What makes a better minibinder for a Lactobacillus DUF1828 protein

The target is a DUF1828 domain-containing protein from Lactobacillus, possibly just one domain of it: MFDTEKMKKIYFEWIDKKIQFVPSKTKDYLTITTPFLDMYNDYIELVVFKGKGTEYVISDDGYTLDELGLLDIELNKKSKRSKYFRSILLNFGVKESDGELIIEFDDLNEFPDAQNRLTQCMLQVFDLLQTSKNNVIQYFKEDVTN

The starting design is a 69-residue minibinder: EYTIEELEEMIAEVKEEVYDIRYDIRQLMYSPEDNSAEIAKLKKERDAARAELRALRKELREARAREQQ

A model of the two together, with the target as the first chain:
Amino acid sequence: MFDTEKMKKIYFEWIDKKIQFVPSKTKDYLTITTPFLDMYNDYIELVVFKGKGTEYVISDDGYTLDELGLLDIELNKKSKRSKYFRSILLNFGVKESDGELIIEFDDLNEFPDAQNRLTQCMLQVFDLLQTSKNNVIQYFKEDVTN
Amino acid sequence: EYTIEELEEMIAEVKEEVYDIRYDIRQLMYSPEDNSAEIAKLKKERDAARAELRALRKELREARAREQQ
Repeated sequence: MFDTEKMKKIYFEWIDKKIQFVPSKTKDYLTITTPFLDMYNDYIELVVFKGKGTEYVISDDGYTLDELGLLDIELNKKSKRSKYFRSILLNFGVKESDGELIIEFDDLNEFPDAQNRLTQCMLQVFDLLQTSKNNVIQYFKEDVTN
Repeated sequence: EYTIEELEEMIAEVKEEVYDIRYDIRQLMYSPEDNSAEIAKLKKERDAARAELRALRKELREARAREQQ
């Protein structure tokens, strides 16, 4: 029989240690290092800052589009690649703004969902990079030992 | 050349530089003034720092792979 409460506690203690929230010392933004891996097995990093018209913006700081080869993804409706890319963004409620993938929100209670949606969006876009090597995208490293 | 620890420190420093530059770009874009020339200059600096960061991350991955041997 599984000790469900102990397993839940172990998982939350692990995630609490694995996610790092580091505010900038000099500027008004927060960096977040997640335990999720990109196509190079590097941890996915996000940034949170105040938007012009919203209380919060969470952003990939332009990482995703930069890694797609400084990709000039034209978000027009004719290209199959551009259409697929835009459908991924739409599915997760993510916008492209000046090369960044972002989610805008006003209520801090939306933050966990925004972070999860942006991370998942990035992971799905990374899958387009069938390029260069066989990257492994993992949601949590600890769960792949089996 | 550089140890894993040295590479990690260098990466942390360059990462912070990229974050700071992009923050400054956003502040200029939010401003009602025309900051196009300054934004273009900062975008060049950001791109250079990003290139350095990519190179350091590649070197770190290679260093870790060698230790796994």

All structures here are models, and every shift in binding is a computed prediction that no experiment has checked.

The binder rests two helices on the target. From helix 1, K15 and Y19 reach target E45, while D20, Y23 and D24 meet the target loop at K27–Y29. R22 and R26 form salt bridges with target E100, R26 also with D61, and Y30 lies against target G51 and K52. From helix 2, K43 and R54 pair with target D98 and E67. Each design is made from, and compared with, the best one so far, called the template.

1. What does L60→R, on the binder's helix 2, do? Result: It is expected to enhance affinity. Leucine had no lasting contact, whereas arginine forms a salt bridge with D42 in a target loop. The new charge pair probably outweighs the loss of binder R50's hydrogen bond to the target D61 backbone. This design becomes the template.

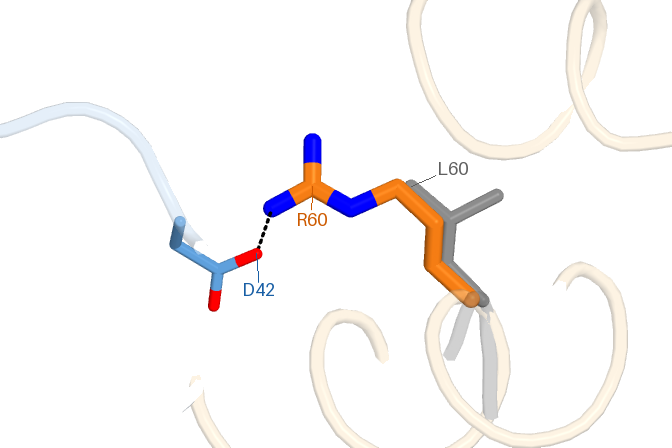
L60→R beside target D42, with the old side chain gray, the new one orange and target residues blue. In every panel, a dashed line is a polar contact in that particular model; the text goes by what most predictions agree on, which may be fewer bonds.

2. How does the charge reversal K44→E on helix 2 fare? Result: Predicted binding is about the same. Neither side chain keeps contact with the target, which likely explains the indifference. The template stays.

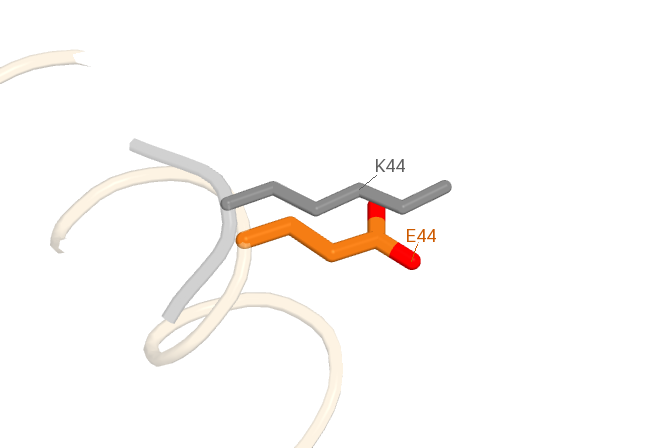
K44→E, with no target residue near enough to draw.

3. What follows from Y19→F on helix 1? Result: The design is expected to be a much weaker binder. Tyrosine sat against target Y29, T31 and D61 and hydrogen-bonded to E45. Phenylalanine, lacking the hydroxyl, loses that bond and touches only Y29 and F49. The site appears to need a polar group that reaches E45.

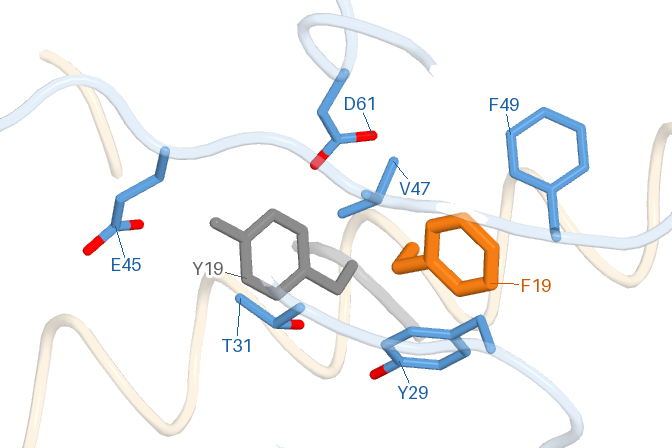
Y19→F among target Y29, T31, E45, V47, F49 and D61.

4. What about D20→M, also on helix 1? Result: A large predicted loss. Aspartate lay against target K27 and hydrogen-bonded to Y29, a bond methionine is poorly suited to make. The design cannot be placed reliably on the target, so its new contacts are unknown.

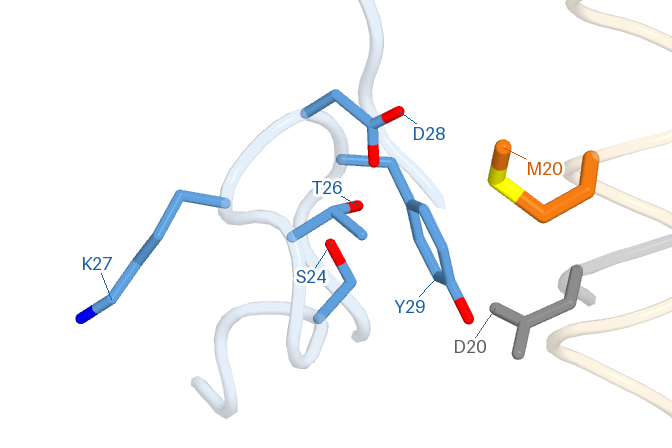
D20→M near target S24 and T26–Y29.

5. How does K15→D on helix 1 affect binding? Result: It is expected to reduce affinity. Lysine formed a salt bridge with target E45. Aspartate instead sets a negative charge beside that glutamate, presumably turning attraction into repulsion.

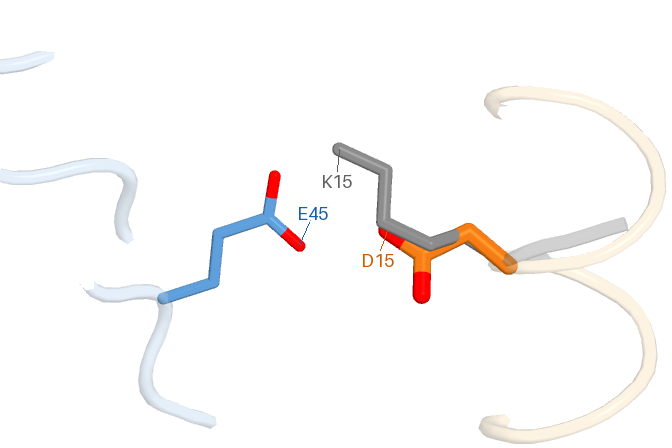
K15→D beside target E45.

6. What comes of K15→R/R22→A/R54→Y, spanning both helices? Result: The design is predicted to bind far more weakly. R15 keeps the salt bridge to target E45, and Y54 settles against target L70, which arginine only grazed. A22 gives up the salt bridges to target D61 and E100 and the hydrogen bond to the D61 backbone. That is a plausible cause, though it is not tested alone.

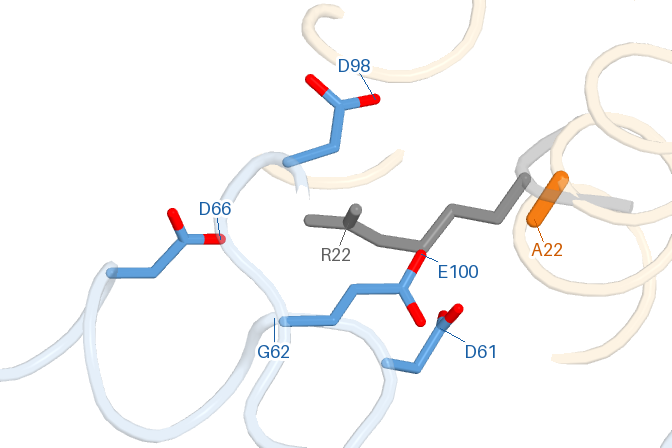
R22→A near target D61, G62, D66, D98 and E100.

7. What if each helix takes a tyrosine, in K15→Y/R50→Y? Result: A predicted loss. Y15 still touches target E45, but without a salt bridge. Y50 trades a salt bridge with target D66 for a hydrogen bond to the D61 backbone. Binder R57 finds new partners in target D38 and D42, apparently too little compensation.

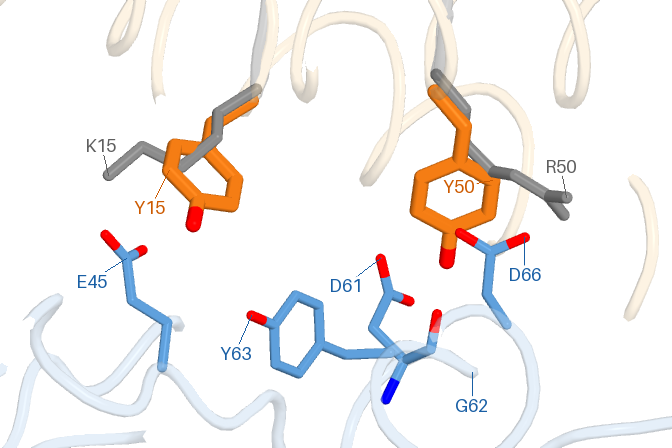
K15→Y/R50→Y with target E45, D61, G62, Y63 and D66.

8. How does R22→N/Y23→F/R26→L on helix 1 fare? Result: It is expected to reduce affinity sharply. Both arginines paired with target D61 and E100, and Y23 covered target K27–Y29. Removing both charges may leave the acidic patch unmatched, but the model finds no dependable placement to check this against.

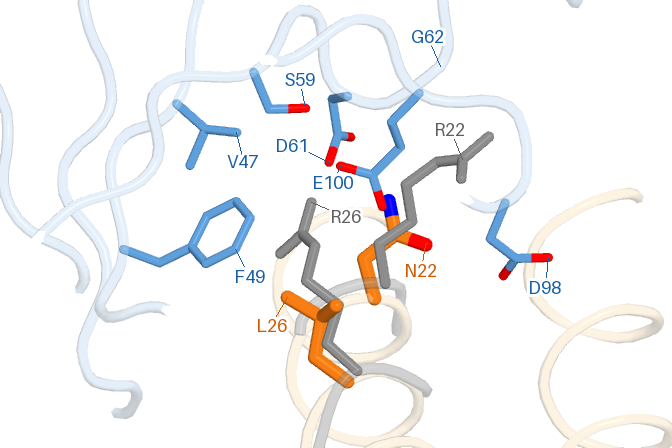
R22→N/R26→L laid onto the template's pose, near target F49, D61 and E100.

9. What does R22→I/Y30→W/K43→R do across the two helices? Result: The design is predicted to bind more tightly. I22 loses its salt bridges but stays against target D61. The larger ring of W30 extends contact from target G51 and K52 to F49 and K50, and R43 keeps the salt bridge to target D98. Binder R50 also gains a hydrogen bond to the target D61 backbone, and R54 a salt bridge to E67. Credit cannot be divided, and all three replacements enter the template.

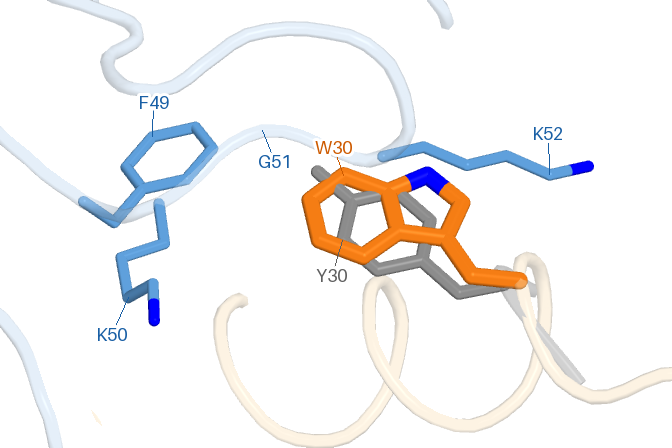
Y30→W against target F49, K50, G51 and K52.

10. What about D24→E/I25→V on helix 1, joined by R64→G on helix 2? Result: This is expected to be a far weaker binder. E24 still pairs with target K27, and V25 loses only a glancing touch on D98. G64 forfeits a salt bridge to target D42, and glycine may also loosen the helix, although neither effect is isolated.

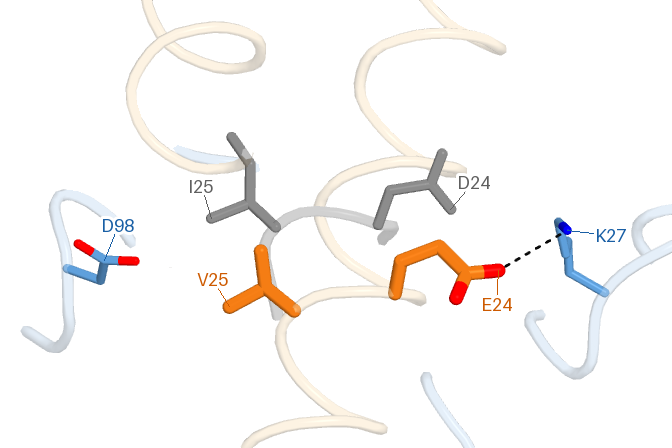
D24→E/I25→V with target K27 and D98.

11. What happens with I22→R/R26→N on helix 1 and R60→Y on helix 2? Result: The predicted loss is large. R22 pairs with target E100, but N26 drops the salt bridges to D61 and E100, and Y60 drops the one to D42. Binder M29 and W30 also leave target D98 and F49, respectively. New salt bridges from binder R46 and R50 seem unable to offset all this.

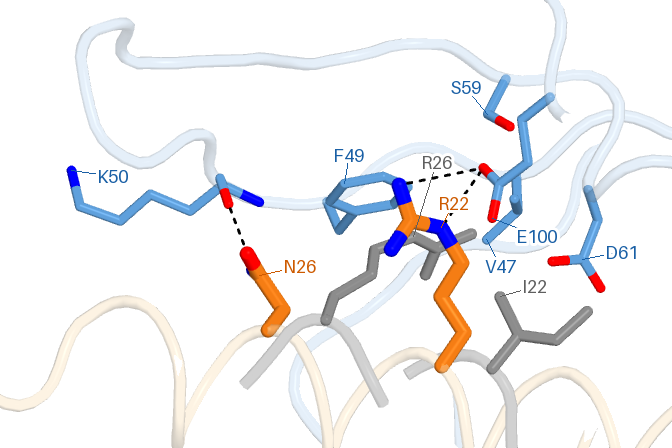
I22→R/R26→N near target F49, K50, D61 and E100.

12. How does Y19→R/I22→R on helix 1 fare? Result: A predicted gain. R19 keeps tyrosine's packing, adds target V47, and forms salt bridges with E45 and D61. Unlike phenylalanine, it offers a polar tip to these acids. R22 regains target D61 and E100, while binder R26 lets go of both. Binder D20 adds a hydrogen bond to target T26, and R46 a salt bridge to D98. Both replacements join the template, their separate shares unknown.

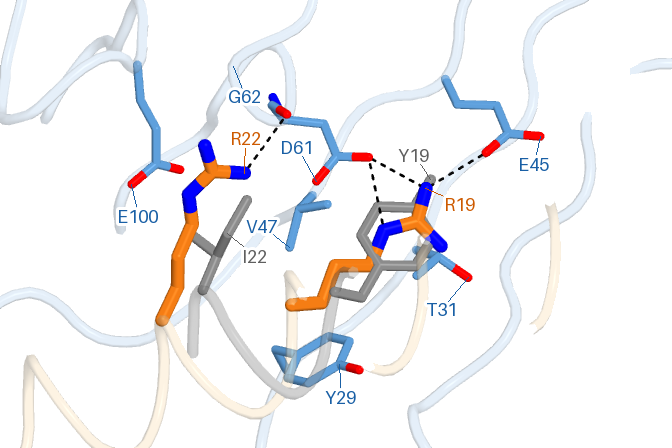
Y19→R/I22→R among target Y29, T31, E45, V47, D61 and E100.

13. What does R43→Y on helix 2 do? Result: Affinity is expected to stay roughly level. The salt bridge to target D98 gives way to a hydrogen bond and packing with the same residue, and binder R26 pairs with target E100 again. The exchange looks even, so the template keeps R43.

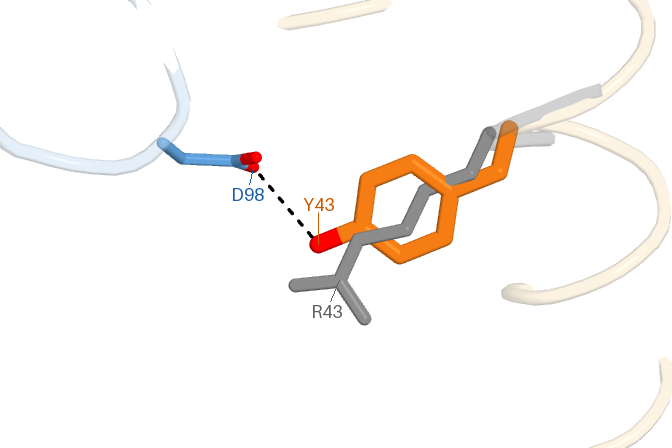
R43→Y beside target D98.

14. What follows from Y23→D on helix 1 with R46→K on helix 2? Result: The design is predicted to bind more weakly. D23 still touches target K27–Y29 and hydrogen-bonds to the D28 backbone, but it replaces a broad ring with a small acid next to another acid. K46 switches from target D98 to E100. Binder D20 and R22 each lose a hydrogen bond while R26 and R50 gain one, so the cause is unclear.

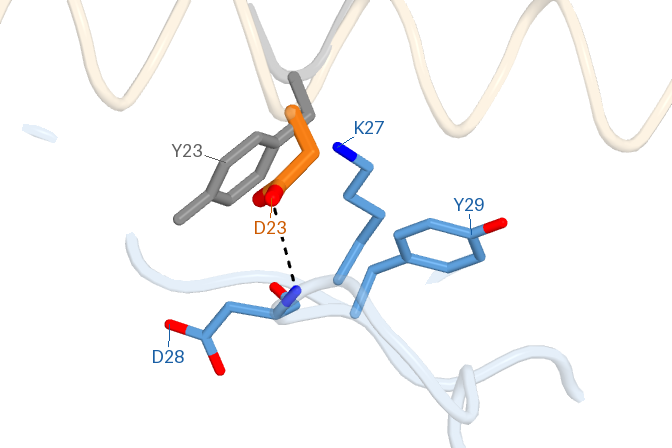
Y23→D against target K27, D28 and Y29.

15. What if two acids on helix 1 become amides, in D20→N/D24→N? Result: This is expected to reduce affinity greatly. N20 keeps the hydrogen bond to target Y29 but leaves T26 and K27. N24 holds target K27 by a hydrogen bond instead of a salt bridge. Since the shapes barely change, negative charge near that lysine probably matters.

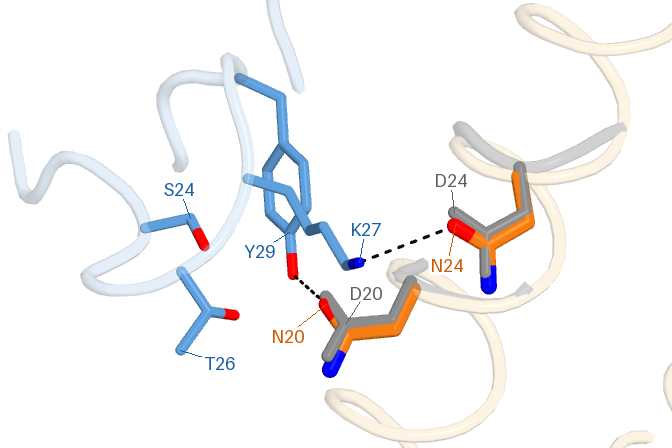
D20→N/D24→N with target S24, T26, K27 and Y29.

16. How does D20→V/Y23→E/R26→D on helix 1 fare? Result: The design is expected to be a much weaker binder. The old residues held the target's T26–Y29 loop and F49. Valine cannot make D20's hydrogen bonds, and the new acids may be repelled by target D28 and D61. This remains conjecture, because the binder's placement is uncertain.

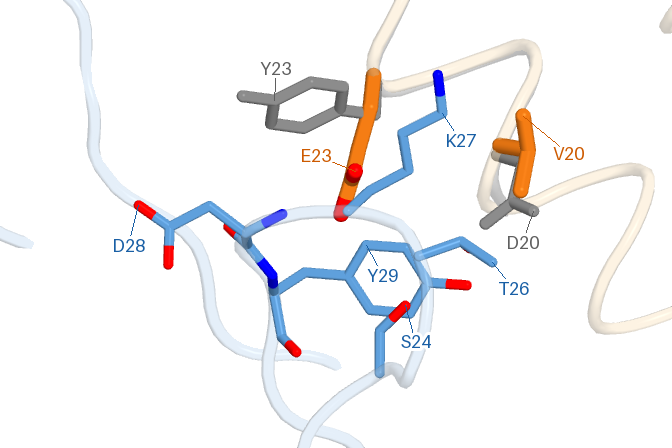
D20→V/Y23→E laid onto the template's pose, near target S24 and T26–Y29.

17. What does R22→Y on helix 1 do on its own? Result: It is expected to reduce affinity. Tyrosine touches target D61 and E100 but makes neither the salt bridges nor the backbone hydrogen bond, and binder R26's return to E100 does not appear to make up for them. Isoleucine was tolerated here earlier, so arginine's value may depend on its neighbors.

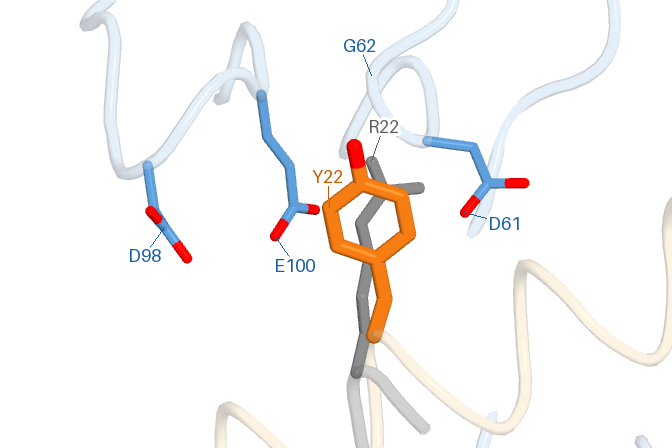
R22→Y near target D61, G62, D98 and E100.

18. What comes of Y23→L/D24→H on helix 1 with R50→Y on helix 2? Result: Much weaker binding is predicted. L23 touches only target D28, H24 loses K27, and binder D20 loses its hold on the same loop. Y50 rests on target D66 without the salt bridge. Release of the loop is a likely contributor.

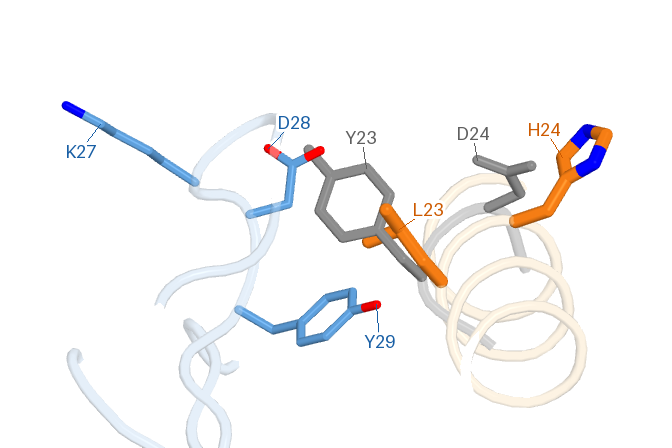
Y23→L/D24→H near target K27, D28 and Y29.

19. What about R22→H/D24→E on helix 1 with R54→Y on helix 2? Result: A predicted loss. H22 hydrogen-bonds to target D61 but gives up both salt bridges. E24 keeps target K27, while Y54 exchanges a salt bridge with target D66 for packing on L70. The lost charge pairs may together explain the decline.

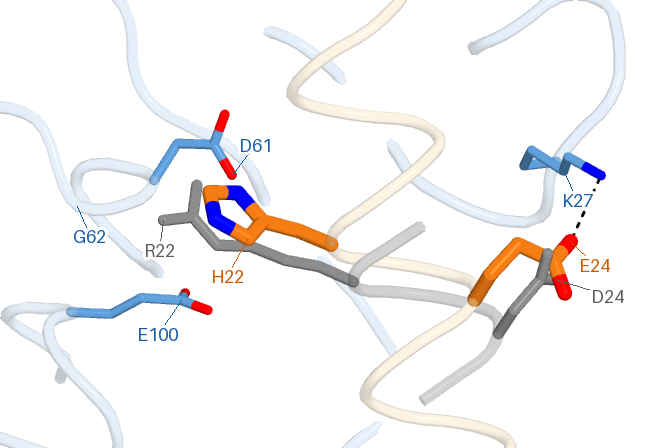
R22→H/D24→E with target K27, D61, G62 and E100.

The best overall is design 12, which differs from the start by Y19→R/Y30→W/K43→R/L60→R. It has a confidently modelled interface and is predicted to bind far more tightly than the starting design: EYTIEELEEMIAEVKEEVRDIRYDIRQLMWSPEDNSAEIAKLRKERDAARAELRALRKERREARAREQQ

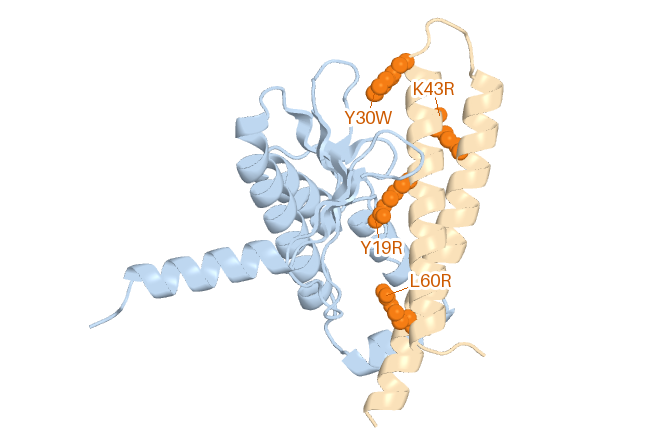
The final complex, with the target pale blue, the binder pale orange and side chains that differ from the start as orange spheres.

What does this target want from a binder? The predictions favor long, positive side chains facing its many acids. On the binder's helix 1, these are K15 for target E45, R19 for E45 and D61, and R22 for D61 and E100. On helix 2, R50 and R54 serve target D66, and R60 and R64 serve D42. Binder R43 and R46 meet target D98, though tyrosine does about as well at 43.

Around target K27, the predictions favor the opposite charge, with binder D20 and D24 flanking the ring of Y23. Binder R26 and W30 cover the target's F49–K52 stretch, although their support comes only from combined replacements. The models argue against an acid at binder position 15, a purely nonpolar side chain at 19, neutralizing the acids at 20 and 24, and swapping R22 for tyrosine.